Designing a minibinder against GD19602

The target is GD19602, a protein from acalyptrate flies, and the sequence used may be just one domain of it.

Target sequence: MSQKTERPVLSGQRIKTRKRDEREKYDPTGFRDAVIAGLEKTEGDLEQISKYLDSAGNKLDYRRYGEVLFDILIAGGLLVPGGSISQDGEKPRTSYCIFDAPESMESMRNHEQVFVKLIRRYKYLEKMFEEEMGKVLLFVKGFTPSERIKLARMTALWLGKF

Starting design: MSDEFREHVERALEFIRENKDSNPDEVQAVVLDYLERIQKEAKRRGKKRRFRRLKFLIKVLRDDKEFAILVADEVFEEILEV

Folding the sequences together gives this model.
Amino acid sequence: MSQKTERPVLSGQRIKTRKRDEREKYDPTGFRDAVIAGLEKTEGDLEQISKYLDSAGNKLDYRRYGEVLFDILIAGGLLVPGGSISQDGEKPRTSYCIFDAPESMESMRNHEQVFVKLIRRYKYLEKMFEEEMGKVLLFVKGFTPSERIKLARMTALWLGKF
Amino acid sequence: MSDEFREHVERALEFIRENKDSNPDEVQAVVLDYLERIQKEAKRRGKKRRFRRLKFLIKVLRDDKEFAILVADEVFEEILEV
Repeated sequence: MSQKTERPVLSGQRIKTRKRDEREKYDPTGFRDAVIAGLEKTEGDLEQISKYLDSAGNKLDYRRYGEVLFDILIAGGLLVPGGSISQDGEKPRTSYCIFDAPESMESMRNHEQVFVKLIRRYKYLEKMFEEEMGKVLLFVKGFTPSERIKLARMTALWLGKF
Repeated sequence: MSDEFREHVERALEFIRENKDSNPDEVQAVVLDYLERIQKEAKRRGKKRRFRRLKFLIKVLRDDKEFAILVADEVFEEILEV
């Protein structure tokens, strides 16, 4: 029972029924890996992240995988596609996300601008962002204290802007 | 936001900060009450997205006292910094 990790684990739960149209293979893991790889090339510069996300939407299916996209941008891949918390070590994650950013409101506002610009470019993502913020909030008990602070600050900004 | 409402938010934030360690259950109740007032204001102003966000947030905060206190401080502070 010794839980030596600082991250609460909500293991054992798995979303099982995210079947998609058979005409195109449903591959949220492939989408996630591609986005994370692209984010790593930006080296964390938020302007470069915005530019990458703008251009990547021409090649990656944001409409199908917008939930995955926002999981990455908020939690760096902590949430598995389909709504469970990732077990550590399963897949690459990125630190170029809100949960690994500085806690300051300035940092949170800067990250918020990435979302604002992205949604301005791809308007259909607005509804998906709304849904994903709600889902992220449902997992709050599984987040570290630092992640909860960032989530609280993003929630405050979300209530004021969107 | 009206000047009267702003003053109420300021008092709520002061109460939260003064009592969060000694009376966390009462702080949670006050937080939820004020968020419900903000939700009613959003409905009155026709801010549908804000109304739905607050409805969902209130549900989450009712089940997590520690997070409710944390969110209240951040949300009320952001409201006041306008």

The 82-residue binder rests on a mostly helical target surface, using its third and fourth helices. Binder L54, L57, V60, F67, L70, V71 and V75 cover a largely nonpolar patch that includes target L137, V140, A152, T155 and L159. Around it, binder R49, R53, D64, E74 and E78 form salt bridges with target E126, E130, K141, R153 and R109, respectively. All structures and binding effects here are computed predictions, and none has been measured. Each mutant is made from, and compared with, the best design so far, called the baseline.

1. R49Y is predicted to be harmless, and the baseline stays. On binder helix 3, tyrosine trades the salt bridge with target E126 for packing against target E126 and E130. Either the new contact compensates or the bridge contributes little.

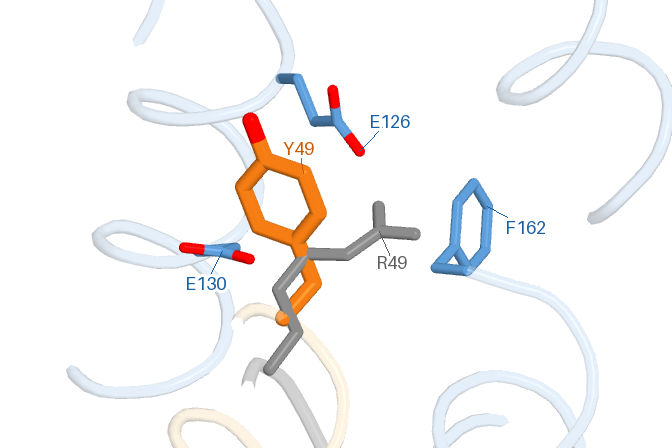
R49Y beside target E126, E130 and F162, with the old side chain in gray, the new one in orange and target residues in blue. These views use one predicted model apiece and draw its polar contacts as dashes; a bond that most other predictions lack is treated as absent in the text.

2. R50L is predicted to boost binding greatly and becomes the baseline. The arginine, on helix 3, hydrogen-bonds to the backbone of target L159, whereas leucine only grazes target L159 and F162. These contacts do not explain so large a gain, though an uncharged side chain may be easier to accommodate beside nonpolar neighbours.

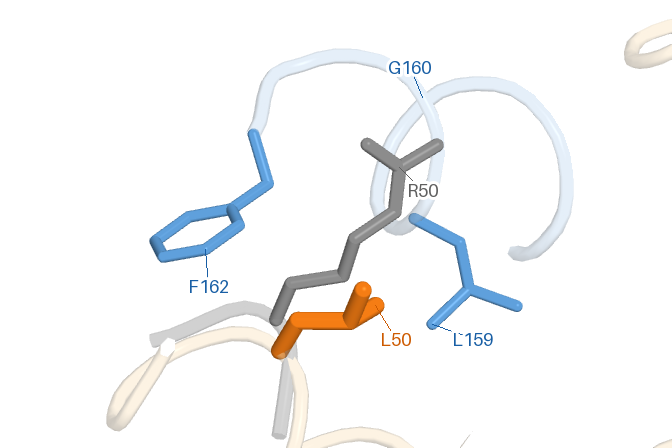
R50L near target L159, G160 and F162.

3. E74Q leaves predicted affinity about level and is not kept. On helix 4, glutamine preserves the packing against target A152 and R153 and replaces the salt bridge to R153 with a hydrogen bond. A neutral polar partner seems sufficient, even though binder E81 also loses its bridge to target R109.

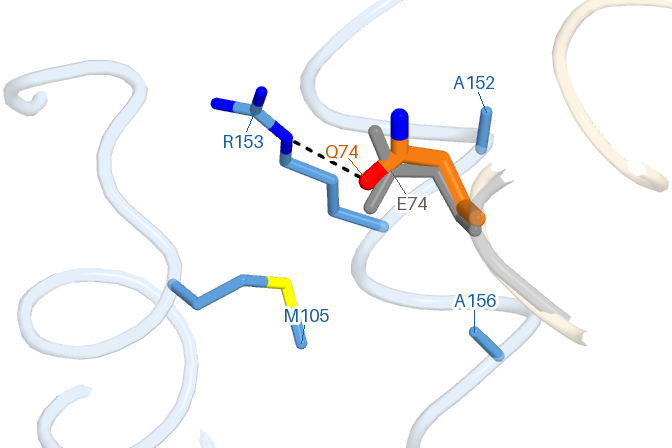
E74Q with target A152, R153 and their neighbours.

4. With E74L, predicted affinity falls, so the glutamate stays. Leucine still lies against target A152 and R153 but can form neither a salt bridge nor a side-chain hydrogen bond. Set beside the glutamine result, this suggests that the target arginine needs a polar partner.

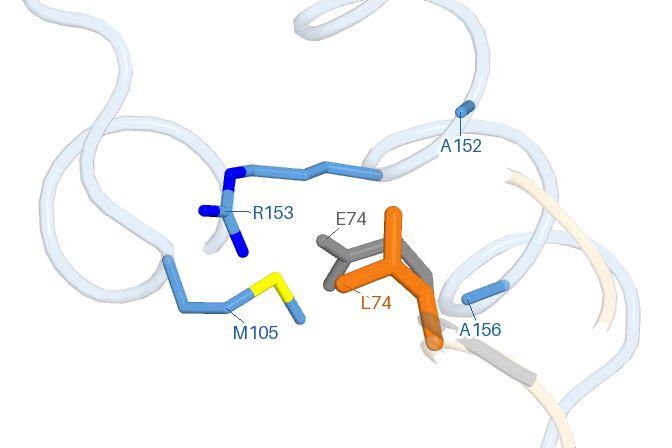
E74L with target A152, R153 and their neighbours.

5. R49D and L70I together are predicted to impair binding and are dropped. The short aspartate loses the bridge to target E126 and finds no stable substitute. On helix 4, isoleucine retains target I149 but loses the leucine's contacts with target R148 and A152. Either loss could be responsible.

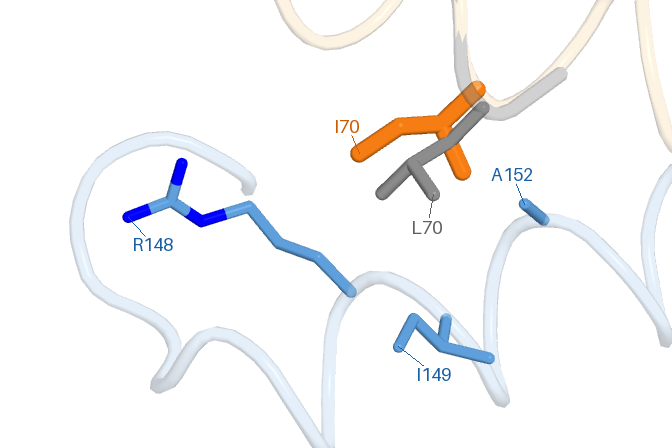
L70I near target R148, I149 and A152.

6. When R53G is combined with V71A, the modelled interaction gets weaker, and neither is kept. Glycine gives up the salt bridge to target E130, the hydrogen bond to the backbone of target W158 and most of the packing on target W158 and L159. Alanine scarcely reaches target A152, which valine covered. Both changes remove interface surface, and glycine may also destabilize helix 3.

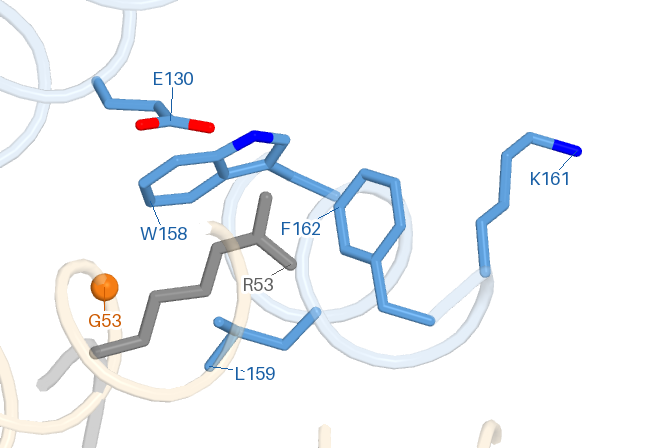
R53G with target E130, W158, L159 and F162.

7. L70R with E74D is predicted to diminish binding severely, leaving the baseline in place. The binder can no longer be positioned with confidence, so there are no new contacts to interpret. One possibility is that arginine, replacing a leucine that packed on target R148, I149 and A152, is repelled by nearby positive charge, but the two changes are not separated.

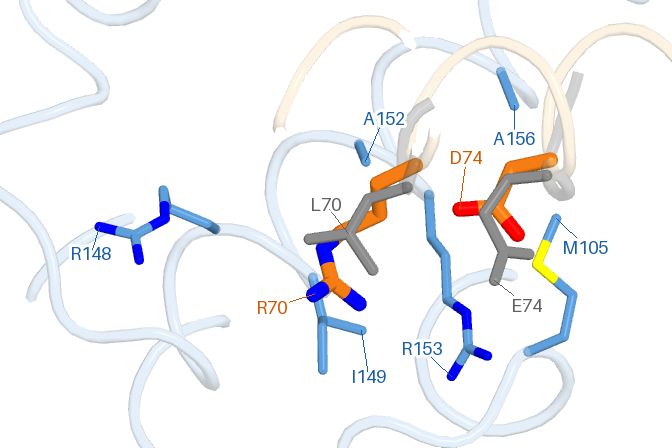
L70R and E74D with target R148, I149, A152 and R153.

8. R53F is predicted to improve binding and joins R50L in the baseline. The arginine's bonds to target E130 and the W158 backbone disappear, and the ring settles against target M133, G134, L137, T155, L159 and F162. Filling this mostly nonpolar site probably outweighs the lost polar bonds. Binder R49 also takes over the pairing with target E130.

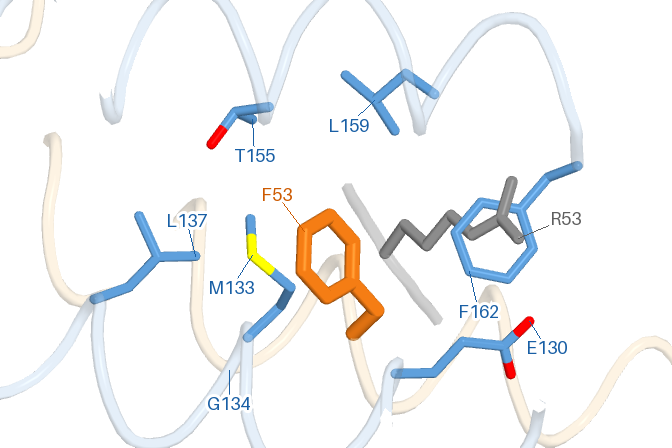
F53, introduced by R53F, among target M133, G134, L137, T155, L159 and F162.

9. F53V plus E74Y makes the modelled interaction much weaker and is discarded. Valine touches only target W158, abandoning the ring's broad contacts. Tyrosine lies on target I149, A152 and R153 but forms no salt bridge. Both a poorly filled site and an unpaired target arginine may contribute.

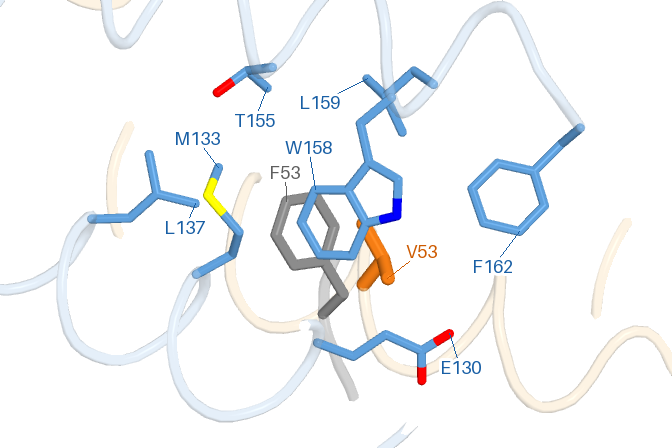
F53V with target M133, L137, T155 and W158.

10. E66D has essentially no predicted effect on binding and is not adopted. Both acids only brush target R148 from helix 4, so side-chain length seems to matter little at this peripheral position.

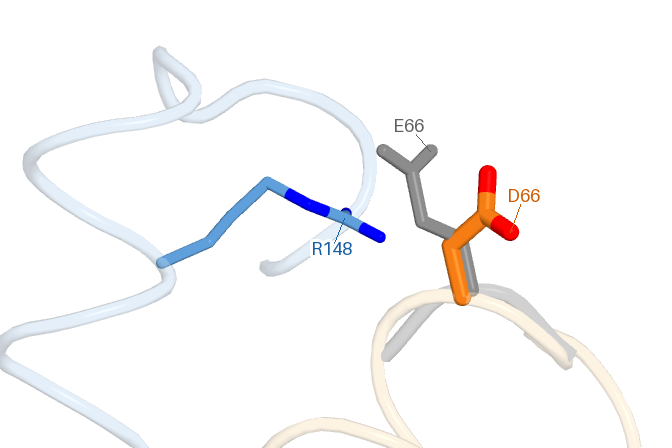
E66D next to target R148.

11. E78P is predicted to be harmful, and the baseline stands. Glutamate bridges to target R109 and packs on target A156 and L157, while proline makes only faint contact with target M105 and A156. Proline also lacks a backbone hydrogen-bond donor, so distortion of helix 4 may add to the cost.

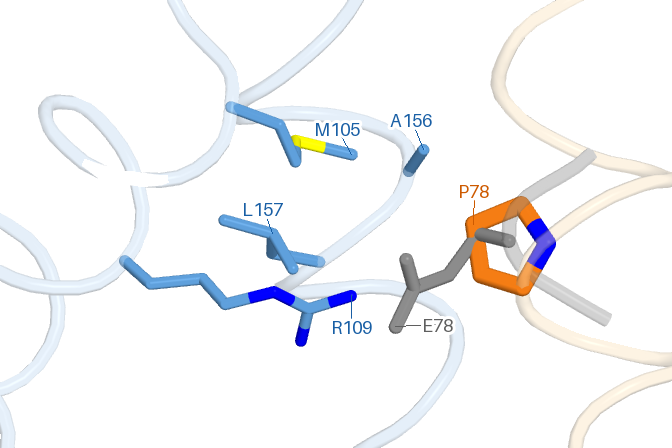
E78P with target M105, R109, A156 and L157.

12. With D64W, predicted affinity falls sharply, so the aspartate remains. From the loop between helices 3 and 4, it pairs with target K141 and R148. Tryptophan packs against both, and against target V140, but cannot balance their charge. Its bulk may also displace the loop, since binder D63 loses its backbone hydrogen bond to target K141 and binder V60 loses contact with target V140.

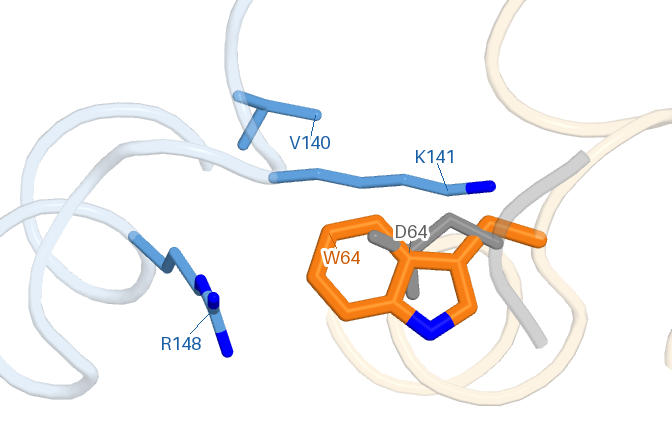
D64W with target V140, K141 and R148.

13. L54Y and L57M together are predicted to impair binding greatly and are set aside. Tyrosine makes fuller contact with target L159 than leucine did, while methionine keeps target L137 but loses target T155. Binder V60, D64 and F67 also lose contacts with target V140, R148 and L151, respectively. The pair may disturb the central fit, which new helix 2 contacts with target F162 fail to offset.

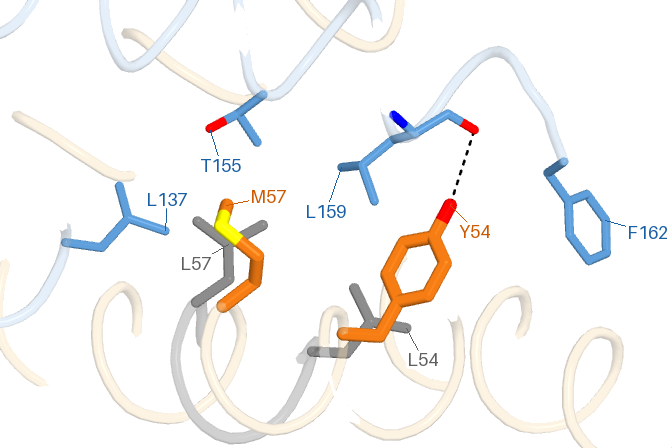
L54Y and L57M with target L137, T155, L159 and F162.

14. With R49E and F56I, the modelled interaction gets stronger, and both enter the baseline. Glutamate gives up the arginine's bridges to target E126 and E130 but stays against target K127, whose positive charge may suit it. Isoleucine covers target G134 and L138, as phenylalanine did. Binder I38, E41 and R45 on helix 2 gain contact with target F162. This wider interface may help, though neither change can be credited alone.

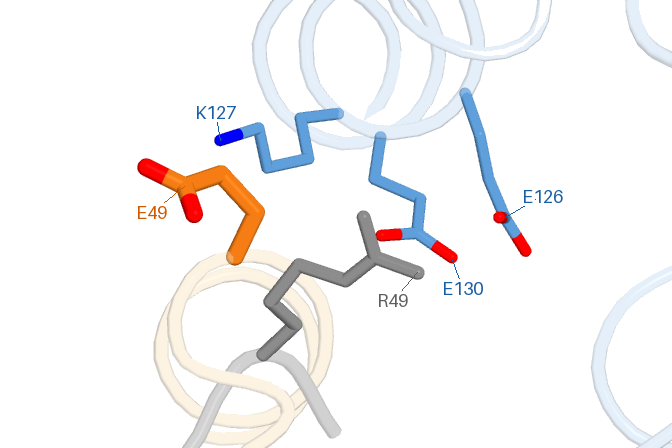
R49E with target E126, K127 and E130.

15. V60E is predicted to be roughly neutral and is not carried forward. On helix 3, glutamate keeps the valine's contact with target V140 but loses target L137, which binder I56 now touches. That compensation may explain why a charge is tolerated here.

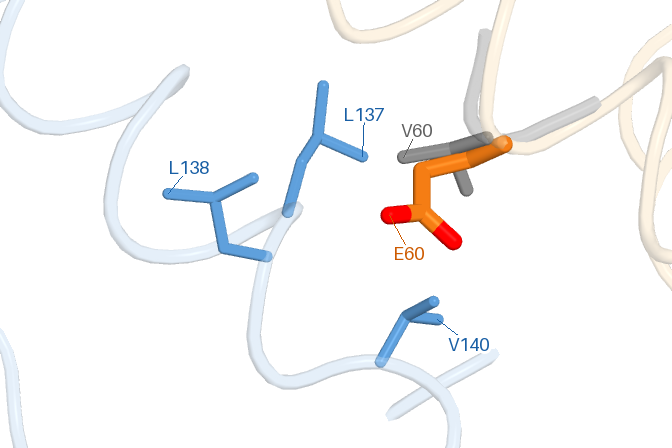
V60E with target L137, L138 and V140.

16. L50F with E74D leaves predicted affinity much as it was, and the baseline is unchanged. Phenylalanine keeps the leucine's contacts with target E130 and F162 and adds target W158 and L159. Aspartate retains the bridge to target R153, while its packing shifts from target A152 to M105. Losses elsewhere, including binder F53 against target T155, may cancel any gain. Aspartate's tolerance here hints that L70R was the larger problem in mutant 7.

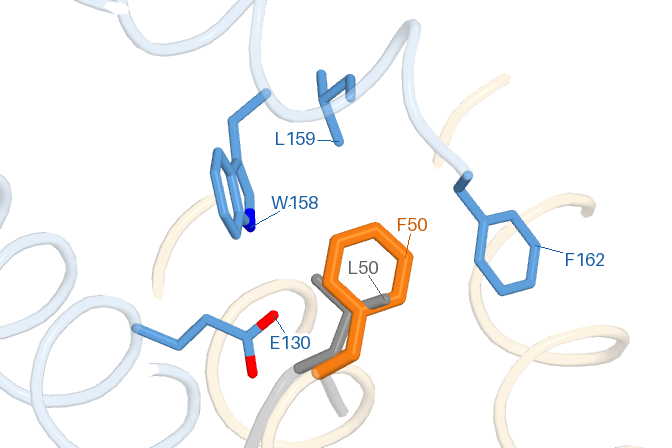
L50F with target E130, W158, L159 and F162.

The best design carries R49E, R50L, R53F and F56I. It is predicted to bind far better than the starting design, and its interface is modelled with confidence.

Final design: MSDEFREHVERALEFIRENKDSNPDEVQAVVLDYLERIQKEAKRRGKKELFRFLKILIKVLRDDKEFAILVADEVFEEILEV

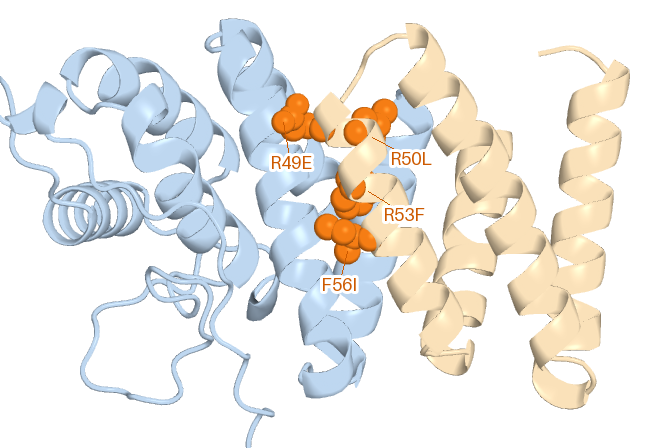
The final complex, with the target in pale blue, the binder in pale orange and side chains that differ from the start as orange spheres.

The predictions favor a nonpolar centre with polar partners for the target's basic residues. On the binder, position 50 does best with a hydrophobic side chain near target F162, and position 53 with a phenylalanine against target M133, G134, L137 and T155. L54, I56, L57, F67, L70 and V71 complete the packing, although none was changed in isolation. Around them, the predictions favor aspartate at binder position 64 near target K141 and R148, an acid or amide at 74 for target R153, and glutamate at 78 for target R109. Binder positions 49, 60 and 66 appear more forgiving.

The predictions argue against arginine at binder position 50, tryptophan at 64, leucine at 74 and proline at 78. With less certainty, because these changes came in pairs, they also disfavor small residues at 53, arginine at 70 and replacing the leucines at 54 and 57 with tyrosine and methionine.